# Mutating a nanobody against a cyanobacterial DUF5666 protein

The surface this nanobody covers is mostly one long loop, acidic at its start and greasy further along, with neighboring strands at its edge. It belongs to a DUF5666 domain-containing protein from Cyanophyceae. Every structure and binding outcome here is a computer prediction, not a measurement.

Target sequence: MIEVTGTIDKQDVGVGTWVIKATDGTVYELRQLPNDLKQKGLKAVVTGTVLEDAMSIAMVGPILSVTKAATL

Starting nanobody: QVQLQESGGGLVQAGGSLRLSCAASGSIFRINQMGWYRQAPGKEREFVATIASSGGTIYADSVKGRFTISRDNAKNTVYLQMNSLKPEDTAVYYCAVRARLAGGPSPYQAYWGQGTQVTVSS

Numbering runs sequentially along each chain and follows no antibody scheme. Target residues are marked as such, and all others are the nanobody's. Each round mutates the parent sequence, the best design so far, and is compared with it.

1. What do G56D in CDR2 and Q109N in CDR3 do? G56 grazes target M55, and Q109 lightly touches target T26 and P62. The variant ranks better and becomes the parent sequence. D56 still only grazes target M55, while N109 adds a faint touch on target G61. Such marginal contacts do not explain the gain.

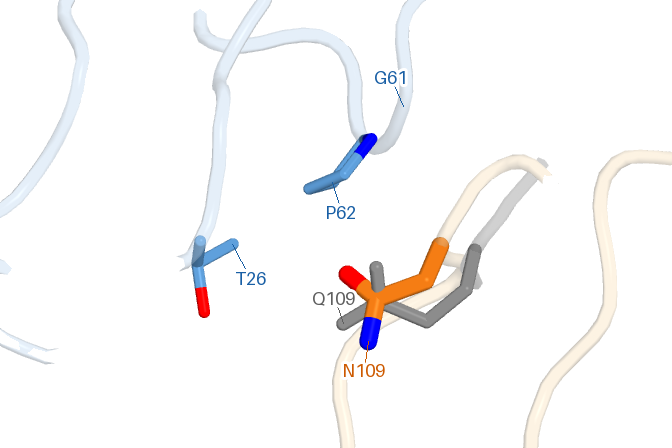
Q109N beside target T26, G61 and P62, with the old side chain gray, the new one orange and target residues blue. Dashes in these pictures mark polar contacts in a single prediction; the description keeps to bonds found in a majority of the models.

2. How does the design respond to G35H in CDR1 and T50R in CDR2? G35 just reaches target M59, and T50 brushes target M55 and M59. The predicted effect is strongly negative, and the parent sequence stays. No reliable binding arrangement emerges. Bulky polar side chains may crowd the methionines, though either mutation could be responsible.

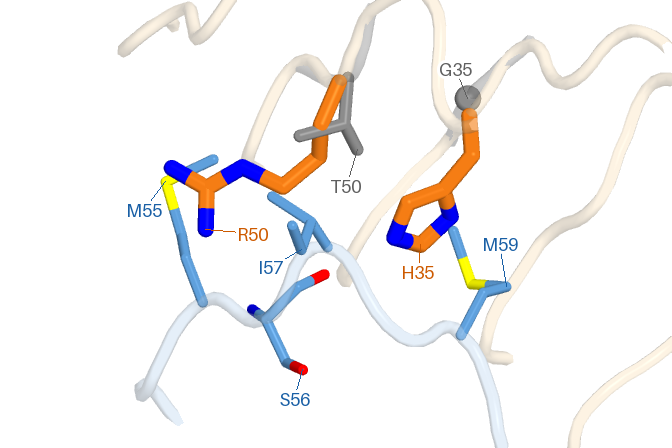
T50R and G35H, laid onto the parent's pose, with target M55, S56, I57 and M59.

3. What follows from N32W in CDR1 and R98L in CDR3? N32 hydrogen-bonds to the backbone of target E52. R98 bonds to the backbone of target A54 and G61 and lies against target M59, G61 and I63. This pair ranks worse and is dropped. W32 keeps the backbone bond, and Y108 gains contacts with target L51 and P62. L98, however, loses arginine's hydrogen bonds and its reach to target I63, which is the likelier cost.

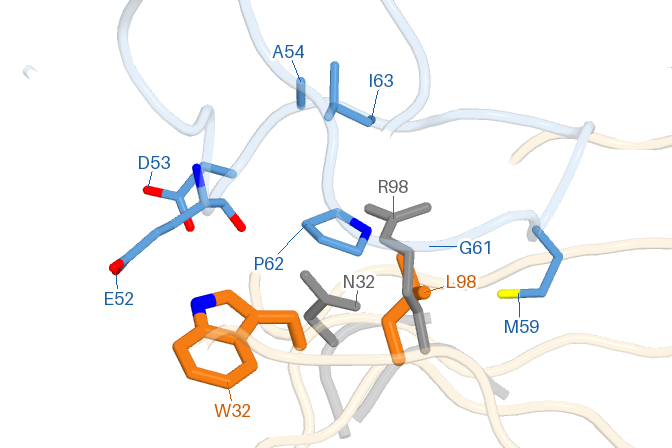
R98L and N32W with target E52 to A54, M59 and G61 to I63.

4. What about A102R and Y108N, both in CDR3? A102 has no lasting target contact, while Y108 rests against target E52. The predicted effect is positive, so both mutations are carried forward. R102 also stays clear of the target, and N108 only skims target E52, G61 and P62. Nearby, R98 stops packing against target G61, but R100 gains a salt bridge to target E52. Removing the tyrosine ring may give R100 access to that acid.

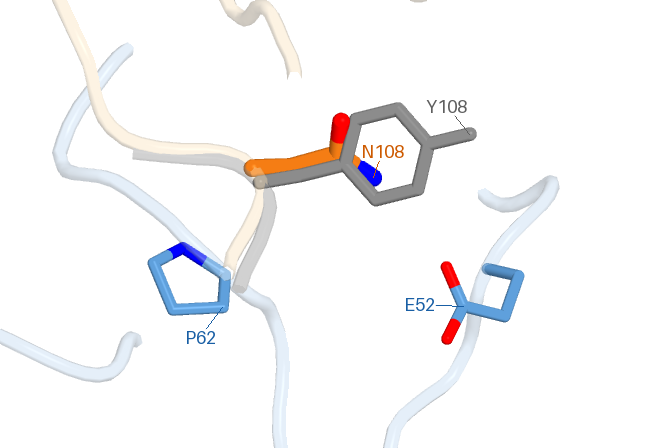
Y108N beside target E52 and P62.

5. Where do V97W and N109L in CDR3 leave the design? V97 grazes target M59, and N109 sits lightly against target T26, G61 and P62. The result ranks worse, leaving the parent sequence unchanged. Both replacements make the same faint contacts, while P107 loses its packing against target T26. The added hydrophobic bulk may shift CDR3 without burying anything useful.

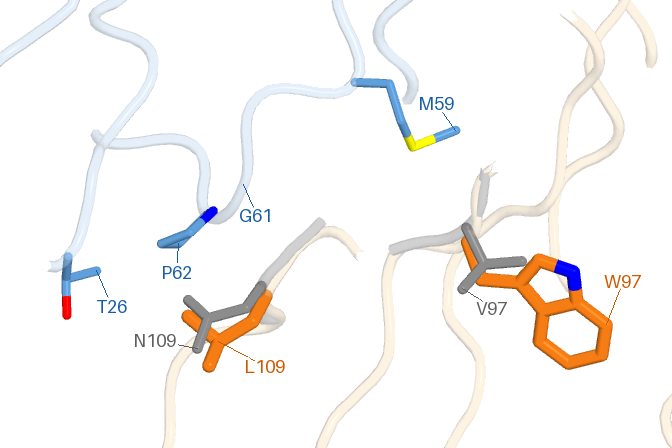
N109L and V97W with target T26, M59, G61 and P62.

6. What happens with R102L and N108Y? R102 has no stable target contact, and N108 skims target E52, G61 and P62. The predicted effect is negative, and neither is kept. L102 remains away from the target, and Y108 again leans on target E52. A ring may suit this acidic spot less than a small amide does, but losing positive charge near an acidic target could also matter.

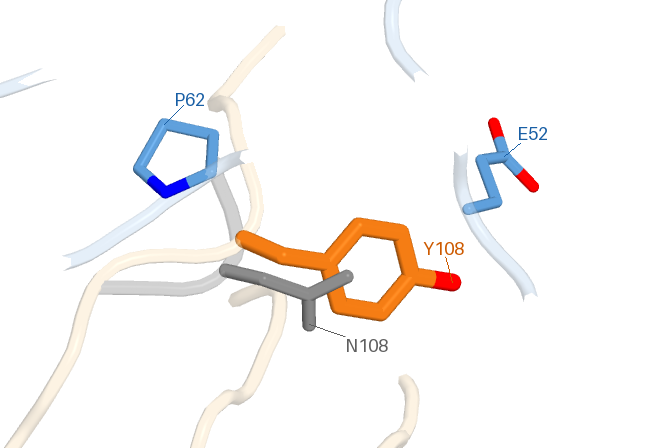
N108Y with target E52 and P62.

7. And if N108Y comes with F29Y in CDR1 and D56S in CDR2? F29 makes no lasting contact, D56 grazes target M55, and N108 skims target E52, G61 and P62. The variant ranks worse and is set aside. Positions 29 and 56 gain no contacts. Y108 returns to target E52, R98 loses its bond to target G61, and P107 comes off target T26. Tyrosine at 108 is the common suspect with round 6, although neither round isolates it.

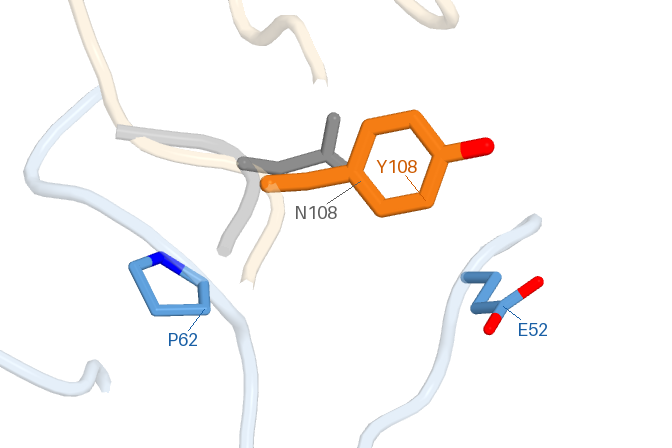
N108Y next to target E52 and P62.

8. How do I51Y in CDR2 and R98V fare? I51 has a faint contact with target M55. R98 bonds to the backbone of target A54 and G61 and presses on target M59 and I63. They rank far worse, so the parent sequence stands. Y51 has no persistent contact, and V98 retains only target M59. N32 switches its backbone bond from target E52 to A54, while P107 and A110 lose packing. Valine, short and nonpolar, probably cannot hold the loop as arginine does.

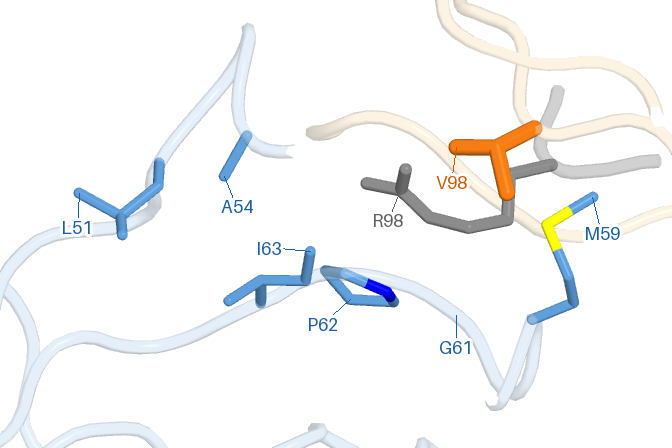
R98V with target L51, A54, M59 and G61 to I63.

9. What comes of shortening two side chains, with Q33N in CDR1 and I58V in CDR2? Q33 lies against target M55 and M59 and bonds to the backbone of target S56. I58 contacts target M55 and I57. The predicted effect is negative, and both are discarded. N33 keeps the hydrogen bond but loses target M59, and V58 loses target M55. New contacts from T50 and N108 apparently do not make up for those losses.

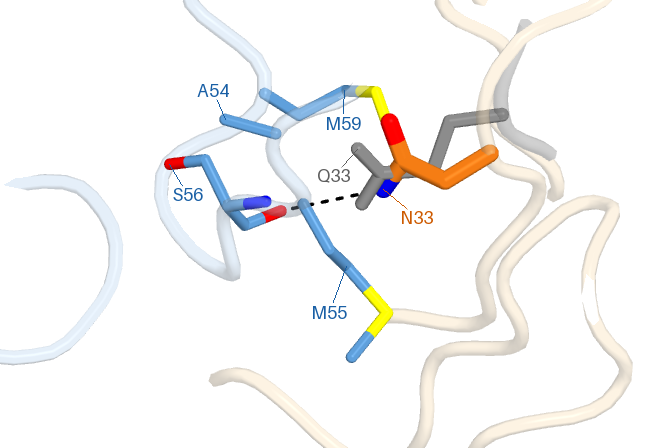
Q33N with target A54, M55, S56 and M59.

10. What is the effect of T50I with R98S? T50 brushes target M55 and M59, while R98 bonds to the backbone of target A54 and G61 and contacts target M59 and I63. This variant ranks far worse and goes no further. I50 settles against target M55 and I57, but S98 merely grazes target M59. N32 again changes partner, N108 and W112 gain backbone bonds, and I58 and P107 lose packing. The resemblance to round 8 points toward the missing arginine.

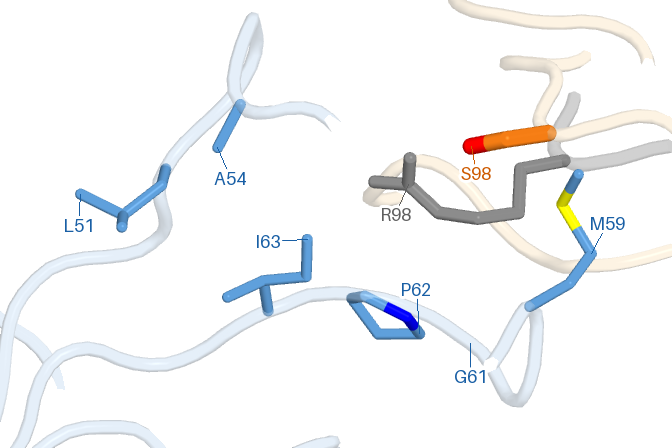
R98S with target L51, A54, M59 and G61 to I63.

11. What do N32F and I58L bring? N32 bonds to the backbone of target E52, and I58 rests on target M55 and I57. The design ranks worse, and the parent sequence is retained. F32 lies against target E52 without the hydrogen bond, and L58 holds only target I57. Either loss could outweigh a new contact between N108 and target P62.

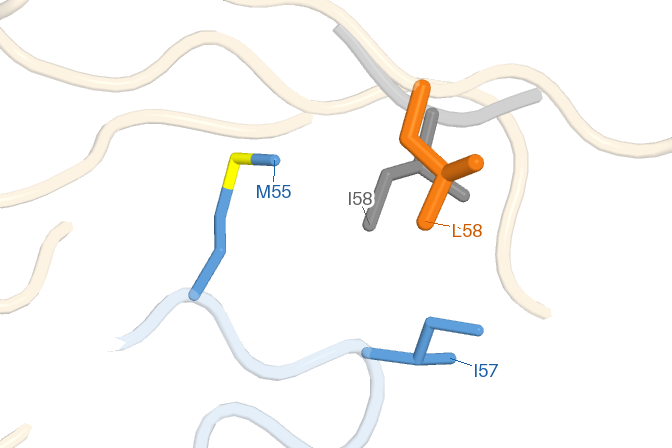
I58L beside target M55 and I57.

12. How does CDR2 take A52M, T57S and I58T together? A52 contacts target M55, T57 has no regular partner, and I58 contacts target M55 and I57. The predicted effect is positive, and all three enter the parent sequence. M52 and T58 both lie against target M55, and S57 grazes it, though T58 gives up target I57. T50 now packs against target M55 too, and Q33 against target S56. A closer fit around the methionine is a plausible reason, but no single mutation can be credited.

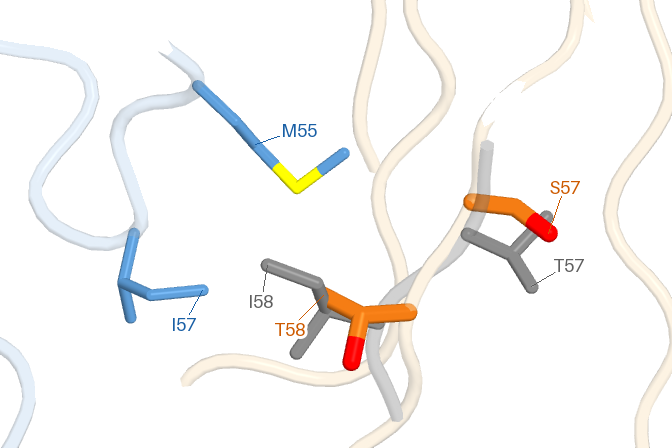
I58T and T57S with target M55 and I57.

13. What results from R98F and A110P in CDR3? R98 has its backbone bonds to target A54 and G61 and its packing on target M59 and I63. A110 sits against target M59 and V60. The pair ranks far worse and is not kept. F98 contacts target S56, G61 and I63 but makes no hydrogen bonds, and P110 adds target G61. Framework W112 loses target M59, and P107 loses target T26. Bulk seems a poor substitute for arginine's polar tip, though proline may also distort CDR3.

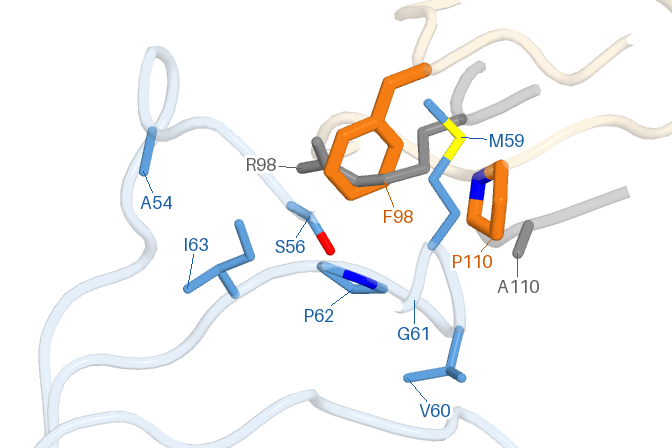
R98F and A110P with target A54, S56 and M59 to I63.

14. Where do T50F, T58L and N109L lead? T50 and T58 rest on target M55, and N109 skims target T26, G61 and P62. The predicted effect is negative, so the parent sequence holds. F50 spreads across target M55, S56 and I57, while L58 and L109 make only faint contacts. R30 and N32 engage target D53, and D56 meets target M55. However, Q33 loses its packing on target M55 and S56, and P107 leaves target T26. The ring may gain its contacts by displacing Q33.

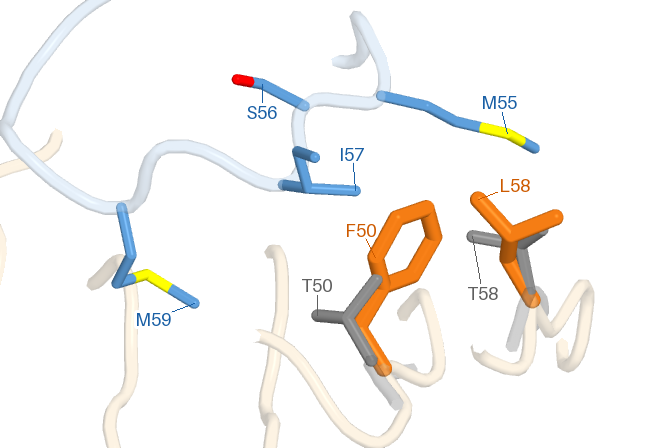
T50F and T58L with target M55, S56, I57 and M59.

15. What about Q33V, G35Y and T58I? Q33 lies along target M55, S56 and M59 and bonds to the backbone of target S56. G35 grazes target M59, and T58 contacts target M55. The combination ranks far worse and is dropped. It yields no trustworthy pose from which to read contacts. Earlier parents carried I58, so suspicion falls on losing the glutamine or, as in round 2, filling the space at 35.

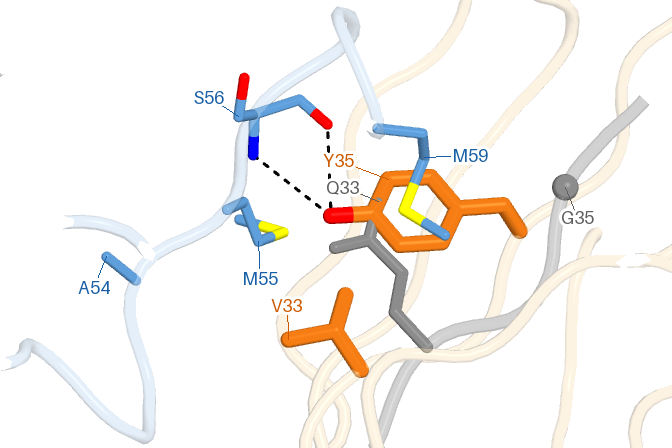
Q33V and G35Y with target A54, M55, S56 and M59.

16. How do R98W, R100Q and N108Q in CDR3 turn out? R98 bonds to the backbone of target A54 and G61 and contacts target M59 and I63. R100 forms a salt bridge with target E52, to which N108 now hydrogen-bonds. The predicted effect is strongly negative, and the parent sequence remains. The variant's placement is too uncertain to interpret. Removing both arginines probably strips CDR3 of its main polar anchors.

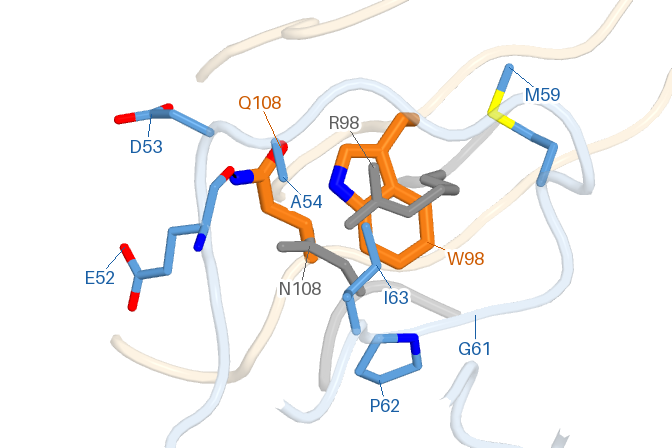
R98W and N108Q with target E52 to A54, M59 and G61 to I63.

The best design overall comes from round 12 and carries A52M, G56D, T57S, I58T, A102R, Y108N and Q109N. It ranks far better than the start, and its interface is predicted with confidence.

Final nanobody: QVQLQESGGGLVQAGGSLRLSCAASGSIFRINQMGWYRQAPGKEREFVATIMSSGDSTYADSVKGRFTISRDNAKNTVYLQMNSLKPEDTAVYYCAVRARLRGGPSPNNAYWGQGTQVTVSS

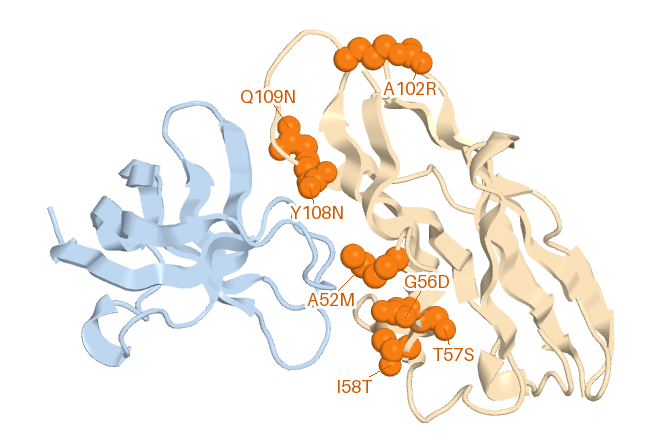
The final complex, with the target pale blue, the nanobody pale orange and side chains that differ from the start as orange spheres.

The predictions favor a binder that grips the backbone of the target's loop while enclosing its hydrophobic side chains. Arginine at 98 bonds to target A54 and G61, and every variant replacing it ranks worse, though always alongside other mutations. N32, Q33 and framework Y37 add backbone bonds to target E52, S56 and I57, respectively. The acidic side chain of target E52 suits a positive charge at 100 and a small amide at 108.

For packing, the predictions favor T50, M52 and T58 around target M55, and the framework rings Y37 and F47 against target I57. Target M59 is held by Q33, Y37, A96, R98, A110 and W112, while P107 covers target T26 and P62. Since the mutations come in groups, the cautions are inferences: avoid replacing R98, enlarging G35, shortening Q33, or putting bulky residues at 32, 50, 108 or 109.